User: The target is an iron-only hydrogenase system regulator from Marinilabilia, possibly just one domain of it: MAKINEHIIGIHVEDRFDEAQQVQEILTRYGCSIKTRLGLHNTNGNNCSQGGIIILQLIPDNEKAQLLINAMKKLEGVEVKEMVF

The starting binder is an antibody Fv: VH: DVQLQESGPSLVKPSQTLSLTCSVTGDSGRRNHVSWIRKFPGNRLEYMGYVNRSGDVYYNPSLKSRISITRDTSKNQYYLDLNSVTTEDTATYYCANRPIRYWGQGTLVTVSA VL: DIVLTQSPATLSVTPGNSVSLSCRASQSVGNEAHWYQQKSHESPRLLIKFVSTLLSGIPSRFSGSGSGTDFTLSINSVETEDFGMYFCQQRYGDHDTFGGGTKLEIK

Modelled complex:
């Protein structure tokens, strides 16, 4: 019974989040657990925003992917939501 | 500015549950990441755990079987329960935002028969 | 657990002189070294985040440096208000840990 085939997360990063570099460092640290990465961020024509949404397709049932999620949840200006199919 | 204040009993008997409340006021709606830290006699700091804006909790593994961190968002209050205390749990308990920038004043809890 | 070892345990200094406080991690913590000050009868306060970034309102005589496993807090021209405890913290591992502290006291 292999019902879990996809693990998708949304990472919402606040505008003016002063730990934004840590998001990139966490993504690099656990990069082998990421199948696909899509960045969505707001701009008003001059690309100044630090905030936005990162969507990750993770390797399902993966310990390193869970460590990535935990590390993101430690950051004050970051929220994580998960979808599992 | 965020203000945090710890409240609860200052004396707890061994084997009982230590229960503390952190009341948060000020610009707290977007900074509802609350950590609990304790300072032992002898100036050693121990990070106990957090609850974040989404309600996710994290507990220090050394405390995981005994600790519970909860919240009431309508009251903007955060709660620490530490079960089965011993005299080794005597410490000053702080709540703080995360990243840890604003700290409460701290409350000394003595565990003694 | 990632152990942070601070040295020296106590540092005696005459105001006006400069000092450096060491924090050594048992394994690499990247740039996740943070420094706190706690004066007598006060709560700790964050001085420096991510190795070298001073928080708003912290005097420029404070600075931080290091990487990986070795981190230093420097105070240029110590003032009487600087005496107290200094702690390093890491947030790289699964849970945060603090160093044992360095007491800065008047010589």
């Amino acid at each position: 019974m292999a019902k879990i085939n996809e693990h998708i997360i949304g990472i919402h990063v606040e505008d003016r989040f002063d730990e934004a570099q840590q998001v990139q460092e966490i993504l690099t640290r656990y990069g082998c657990s990421i199948k696909t990465r899509l960045g969505l961020h707001n701009t008003n024509g001059n690309n100044c925003s630090q905030g936005g949404i990162i969507i990750l397709q993770l390797i399902p049932d993966n310990e390193k992917a869970q460590l990535l999620i935990n590390a993101m949840k430690k950051l004050e200006g970051v929220e994580v939501k998960e979808m599992v199919f | 500015d965020v203000q945090l204040q710890e409240s609860g009993p200052s004396l707890v008997k061994p084997s009982q549950t230590l229960s503390l409340t952190c009341s948060v006021t000020g610009d707290s709606g977007r900074r509802n990441h609350v950590s609990w830290i304790r300072k032992f006699p002898g100036n050693r700091l121990e990070y106990m755990g957090y609850v974040n804006r989404s309600g996710d909790v994290y507990y220090n593994p050394s405390l995981k079987s005994r600790i519970s961190i909860t919240r009431d968002t309508s009251k903007n209050q955060y709660y620490l329960d530490l079960n089965s205390v011993t005299t080794e749990d005597t410490a000053t308990y702080y709540c703080a935002n995360r990243p840890i920038r604003y700290w409460g004043q701290g409350t000394l809890v003595t565990v003694s028969a | 657990d990632i152990v942070l070892t601070q040295s020296p345990a106590t540092l005696s200094v005459t105001p006006g002189n400069s000092v450096s406080l060491s924090c050594r991690a048992s394994q690499s913590v990247g740039n996740e070294a943070h420094w706190y000050q706690q004066k007598s009868h006060e709560s700790p306060r964050l001085l420096i985040k991510f190795v070298s970034t001073l928080l708003s309102g912290i005097p420029s005589r404070f600075s931080g440096s290091g990487s990986g496993t070795d981190f230093t807090l420097s105070i240029n021209s110590v003032e009487t208000e600087d005496f107290g405890m200094y702690f390093c913290q890491q947030r790289y591992g699964d849970h945060d840990t603090f160093g044992g502290g360095t007491k800065l006291e008047i010589k």

How does it sit?

Expert: All structures and outcomes here are computed, with each effect inferred by comparing predicted interfaces, and none is measured. H: and L: mark the antibody's heavy and light chains, each numbered sequentially, and unprefixed residues are the target's.

On the heavy side, H:His33 and H:Pro99 rest against Glu76, H:Tyr50 lies on Lys74, and H:Arg53 and H:Asp56 form salt bridges with Glu14 and Lys73. CDR-L3 grips Lys74 through H-bonds and a salt bridge, while other light-chain contacts reach Asp18, Glu19, Gln22, Glu25 and Arg29. Each step is compared with the baseline, the best design so far.

User: Is H:Val57Ile predicted to be better, worse or a tie?

Expert: A tie, so the baseline stays. Neither side chain makes a lasting target contact from this CDR-H2 position, and the extra carbon seems to have nothing to act on.

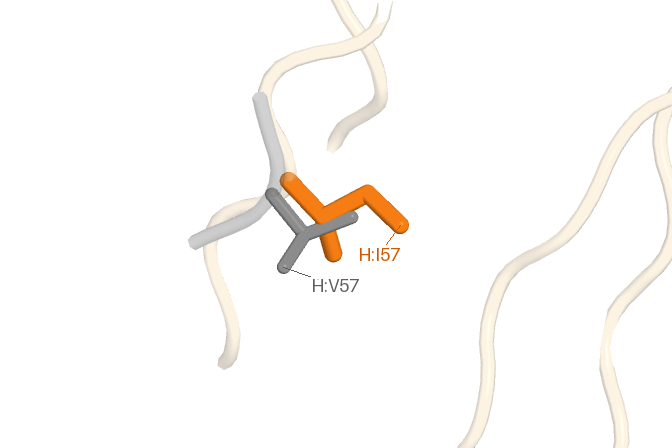
H:Val57Ile, with no target residue near enough to draw; close-ups show old side chains in gray, new ones in orange and target residues in blue. Throughout, dashed lines are the polar contacts of just the one model drawn; the text counts only contacts that most of the models share.

User: Would H:Asp56Gln be a gain or a loss for binding?

Expert: A predicted loss. The aspartate in CDR-H2 lies against Lys73 and pairs with its charge. With glutamine, the complex has no reliable placement, so new contacts cannot be read. A longer, neutral side chain probably cannot replace that salt bridge.

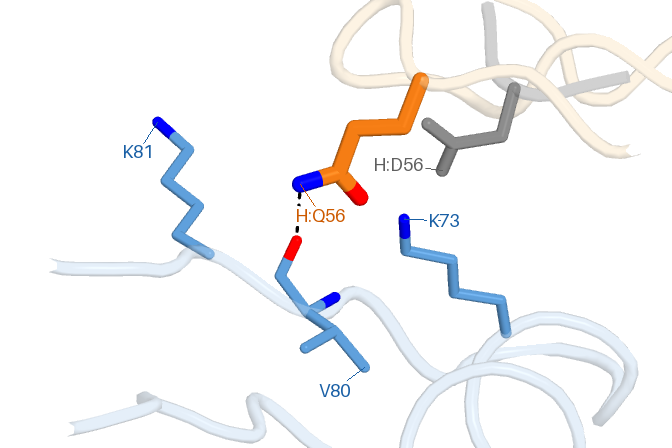
H:Asp56Gln with Lys73, Val80 and Lys81.

User: Does H:Asp56Pro + L:Gly93Ser push affinity up or down?

Expert: Sharply down, in the prediction. The baseline has the Lys73 salt bridge and a backbone H-bond between L:Gly93 and Lys74, whereas the variant finds no trustworthy arrangement. Proline removes the charge and serine may restrict CDR-L3, but their effects cannot be separated.

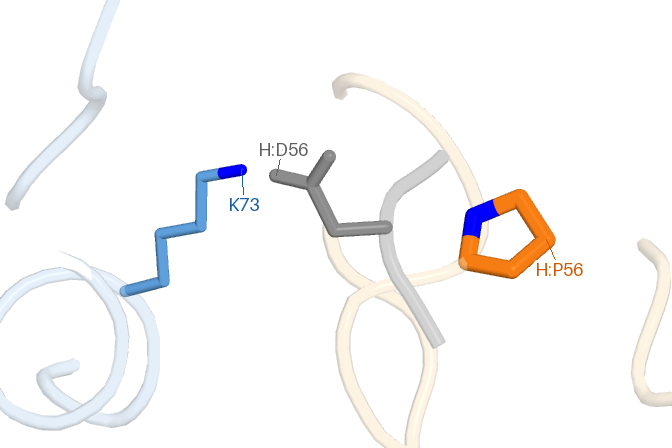
H:Asp56Pro with Lys73.

User: If H:Arg98Gly were made, would binding suffer?

Expert: No, predicted binding improves greatly, and this becomes the baseline. Arginine and glycine alike only graze Glu76 from CDR-H3. Elsewhere, the L:Lys49 salt bridge to Asp18 and the L:Phe50 contact with Glu19 disappear, and H:Arg53 comes near the similarly charged Arg16. These changes do not explain the gain. Perhaps shedding a bulky side chain lets the loop settle.

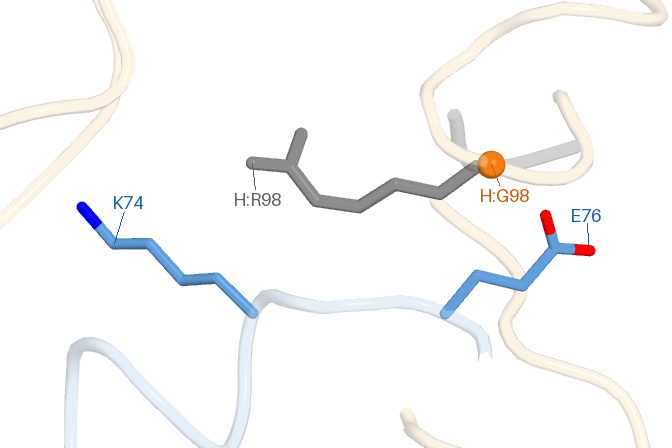
H:Arg98Gly with Lys74 and Glu76.

User: Would H:Gly98Asn outcompete the baseline?

Expert: No, it is predicted to lose. Where glycine only brushes Glu76, asparagine presses against it and H-bonds to it, and H:His33 gains an H-bond to the Lys74 backbone. The added contacts do not pay off, which suggests that glycine's small size or flexibility matters more.

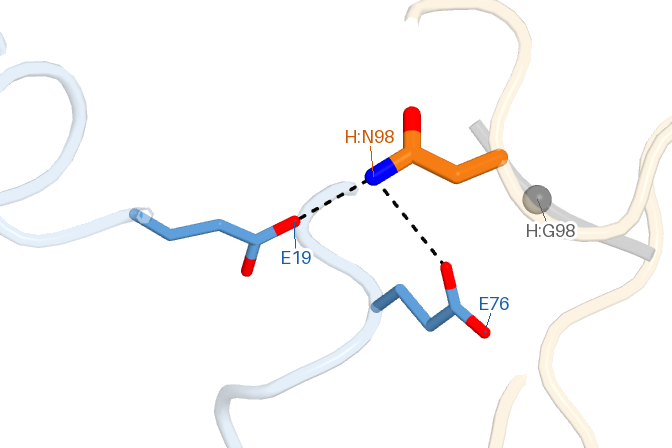
H:Gly98Asn with Glu19 and Glu76.

User: How does L:Asn31Arg compare with the baseline in affinity?

Expert: The prediction is a close match, and the mutation is not kept. By now this CDR-L1 asparagine only skims Gln22 and Glu25. Arginine could in principle pair with Glu25, but it holds no stable contact. A new backbone H-bond between L:Tyr92 and Arg29 brings no evident benefit.

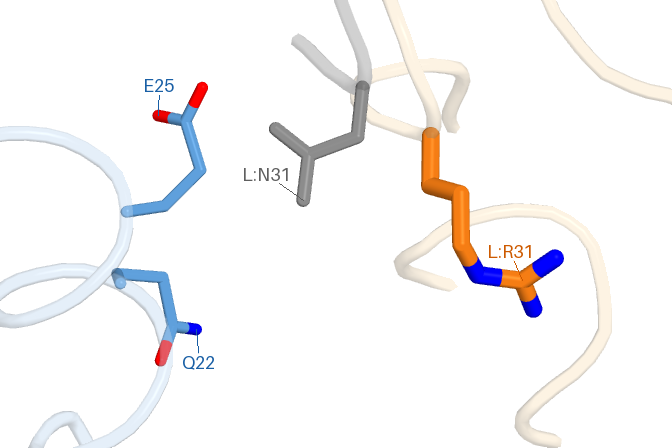
L:Asn31Arg with Gln22 and Glu25.

User: Better, worse or tie for H:Asp56Pro + L:Phe50Leu?

Expert: Far worse, as modelled. The original residues pair with Lys73 and lie against Gln22, respectively, and the variant has no dependable pose. Leucine offers less flat surface than the CDR-L2 ring, but its own effect is unknown. All three variants lacking H:Asp56 fare poorly, making that loss a likely contributor.

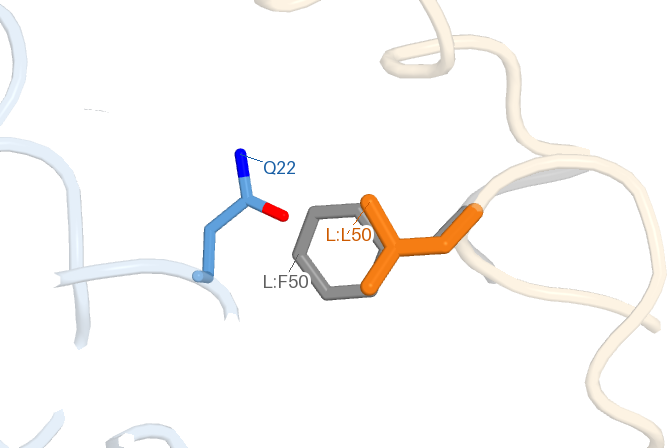
L:Phe50Leu with Gln22, the variant overlaid on the earlier design's pose.

User: Is H:Asn52Thr a gain or a loss?

Expert: A large computed loss. Both side chains make only glancing contact with Lys73, but H:Asp56 stops nestling against that lysine. Threonine branches close to the backbone and may disturb the CDR-H2 shape that positions the aspartate.

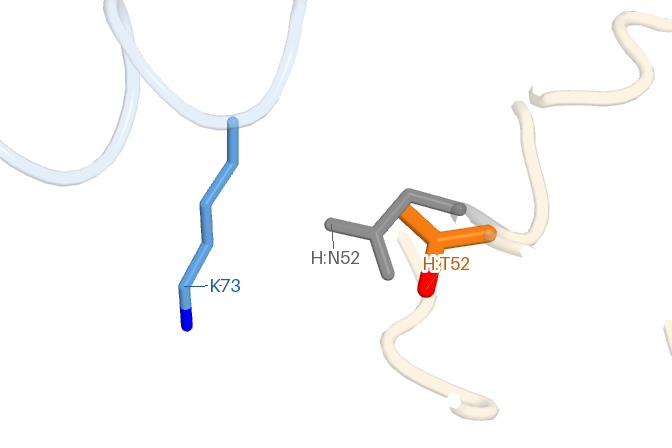
H:Asn52Thr with Lys73.

User: Which way does H:Gly98Glu move affinity?

Expert: Steeply down, by prediction. Glutamate turns glycine's faint touch on Glu76 into close contact and a backbone H-bond, but it also puts one acid beside another. With arginine and asparagine also behind glycine, lack of room is a plausible common cause, perhaps compounded here by repulsion.

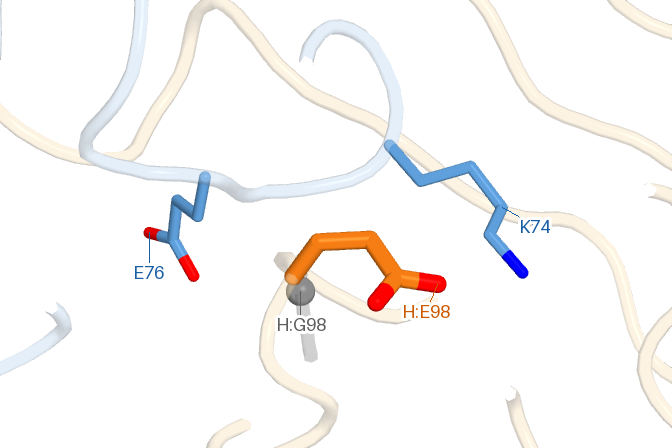
H:Gly98Glu with Lys74 and Glu76.

User: Would binding suffer with H:Arg53Leu?

Expert: Yes, it is expected to. The CDR-H2 arginine forms a salt bridge with Glu14, despite lying near Arg16. Leucine merely brushes Glu14, Gly77, Val78 and Glu79. The L:Lys49 bridge to Asp18 returns, yet apparently cannot make up for losing a positive charge on this acidic patch.

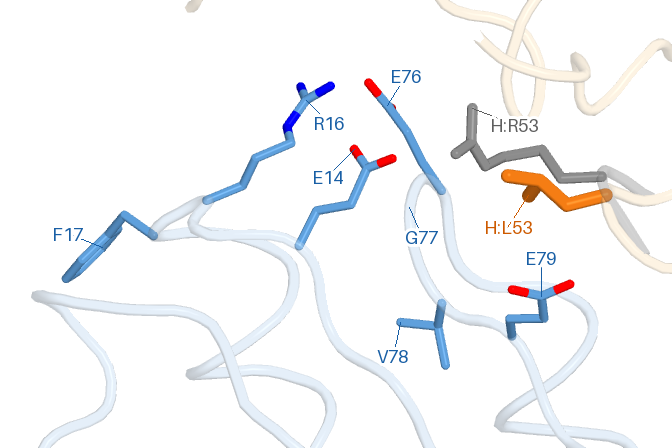
H:Arg53Leu with Glu14, Arg16, Phe17 and the stretch from Glu76 to Glu79.

User: Would H:Pro99Lys + L:Glu32Gln beat the baseline for the target?

Expert: Yes, the prediction favors it, and both mutations enter the baseline. Proline hardly reaches Glu76, whereas lysine forms a salt bridge with Glu19, lies along Phe17 and H-bonds to its backbone. H:Lys99 and H:Gly98 also make backbone H-bonds with Glu76.

In CDR-L1, glutamine gives up the glutamate's H-bond to Gln22 and salt bridge to Arg29, keeping only a light touch on Gln22. L:Tyr92 gains a backbone H-bond with Arg29, while L:Arg91 comes near the positive Lys74. The lysine looks like the source of the gain, but neither mutation is tested alone.

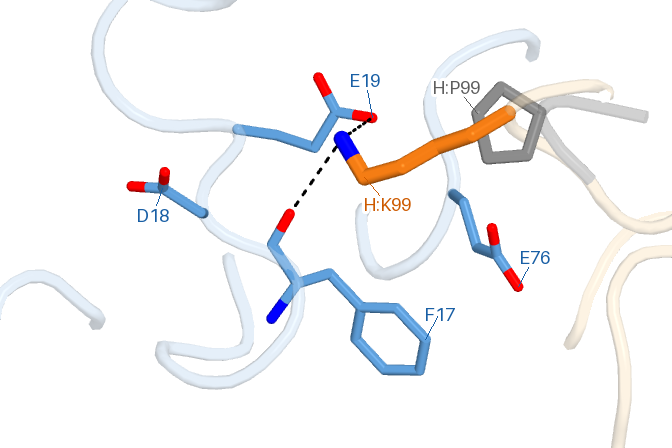
H:Pro99Lys with Phe17, Asp18, Glu19 and Glu76.

User: How does H:Ser54Val + L:Gly30Glu measure up?

Expert: Its predicted affinity falls short of the baseline. Serine H-bonds to Glu79, while valine can only lean on it. L:Gly30 has no regular contact, and its replacement pairs with Arg29 but sits near the negative Glu25. The backbone H-bond between L:Tyr92 and Arg29 also goes. Either mutation could be responsible.

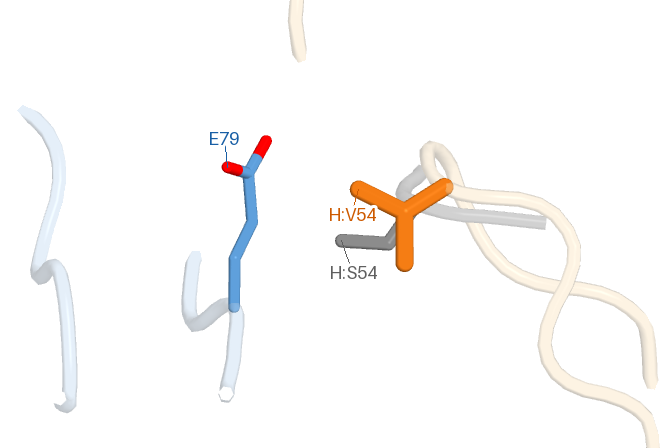
H:Ser54Val with Glu79.

User: Would you tag H:Asn32Tyr better, worse or tie?

Expert: A predicted tie, leaving the baseline unchanged. Neither residue engages the target consistently from CDR-H1, so the ring seems tolerated but unused. H:Lys99 settles against Glu76 without a clear payoff.

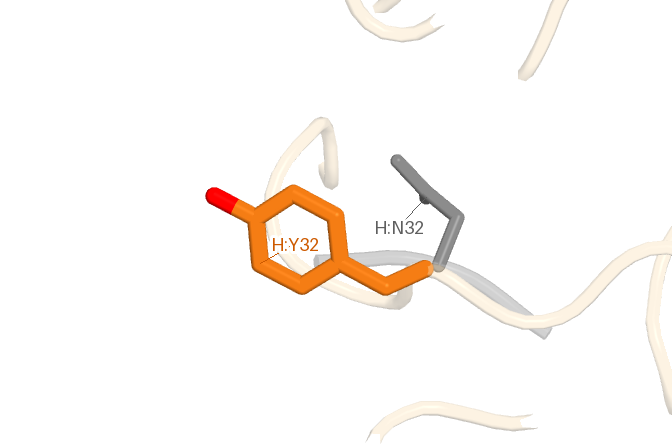
H:Asn32Tyr, with no target residue near enough to draw.

User: Gain or loss for H:Arg53Tyr?

Expert: A heavy loss in the prediction. Arginine pairs with Glu14 and now also rests on Phe17, while tyrosine lies against Glu79 instead. H:Arg31 picks up a salt bridge to Glu14, but H:Lys99 loses its H-bond to the Phe17 backbone. As with leucine, a neutral side chain seems a poor substitute for arginine's reach and charge.

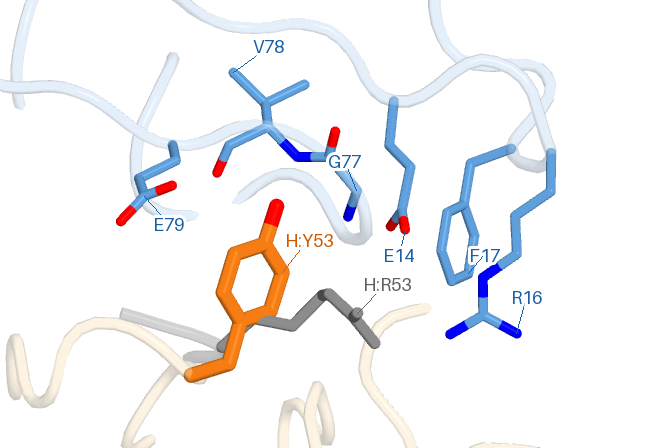
H:Arg53Tyr with Glu14, Arg16, Phe17, Gly77, Val78 and Glu79.

User: Does H:Asn32Tyr + H:His33Leu raise or lower affinity?

Expert: It lowers predicted affinity. Tyrosine adds only a faint touch on Glu76, and leucine sits against Lys74 and Glu76 just as histidine does. Since the tyrosine alone ties, H:His33Leu is the likely cause. The contacts do not show why, though a polar ring may suit these charged neighbors better.

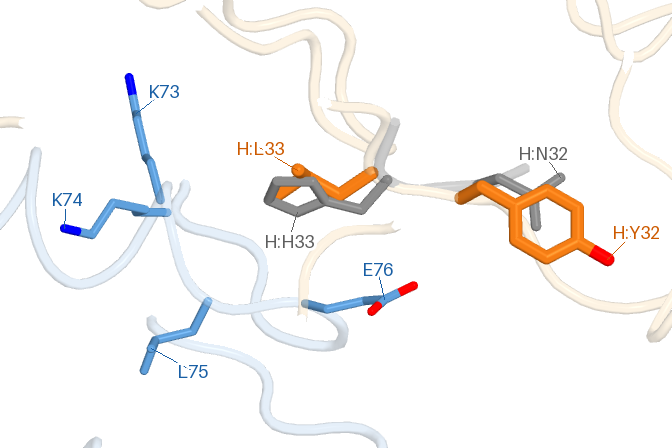
H:Asn32Tyr + H:His33Leu with Lys73, Lys74, Leu75 and Glu76.

User: If H:Arg30Lys + H:Ser54Val were made, would binding suffer?

Expert: Yes, modelled binding weakens. Neither residue at H:30 holds on to the target, and valine again trades serine's H-bond to Glu79 for simple contact. The H:Arg31 salt bridge to Glu79 vanishes, as do the backbone H-bonds of H:Gly98 and H:Lys99 with Glu76. Both valine variants lose, hinting that the hydroxyl matters, although that mutation is never isolated.

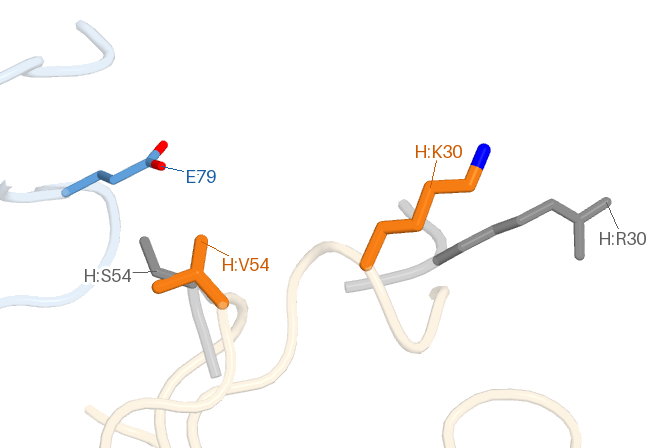
H:Arg30Lys + H:Ser54Val with Glu79.

User: Which design comes out best?

Expert: The one carrying H:Arg98Gly + H:Pro99Lys + L:Glu32Gln: VH: DVQLQESGPSLVKPSQTLSLTCSVTGDSGRRNHVSWIRKFPGNRLEYMGYVNRSGDVYYNPSLKSRISITRDTSKNQYYLDLNSVTTEDTATYYCANGKIRYWGQGTLVTVSA VL: DIVLTQSPATLSVTPGNSVSLSCRASQSVGNQAHWYQQKSHESPRLLIKFVSTLLSGIPSRFSGSGSGTDFTLSINSVETEDFGMYFCQQRYGDHDTFGGGTKLEIK

It is predicted to bind far better than the start, with moderate confidence in the modelled interface.

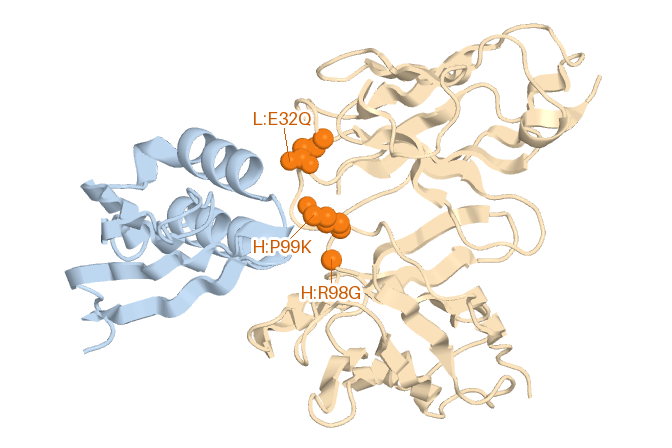
The whole final complex, with the target in pale blue, the binder in pale orange and side chains that differ from the start as orange spheres.

User: What does this target want from a binder?

Expert: The predictions favor matching its charges while leaving CDR-H3 room. The helical lysines form one anchor. Lys73 takes the short acid H:Asp56, supported by H:Asn52, and Lys74 is surrounded by H:His33, H:Tyr50, L:Arg91, L:Gly93 and L:Asp96.

The acidic residues suit positive charges and H-bond donors: H:Arg53 for Glu14, H:Arg31 and H:Ser54 for Glu79, and H:Lys99 for Glu19, the last favored together with L:Gln32. Beside Glu76, glycine at H:98 does best of the residues tried. L:Phe50 and L:Tyr92 supply rings against Gln22 and Arg29, though their individual worth is untested.

The predictions argue against larger residues at H:98, threonine at H:52, losing the charge at H:53 or H:56, and probably greasy replacements at H:33 or H:54. The substitutions tried at H:57, H:32 and L:31 change little, and extra contacts alone are no assurance of better predicted binding.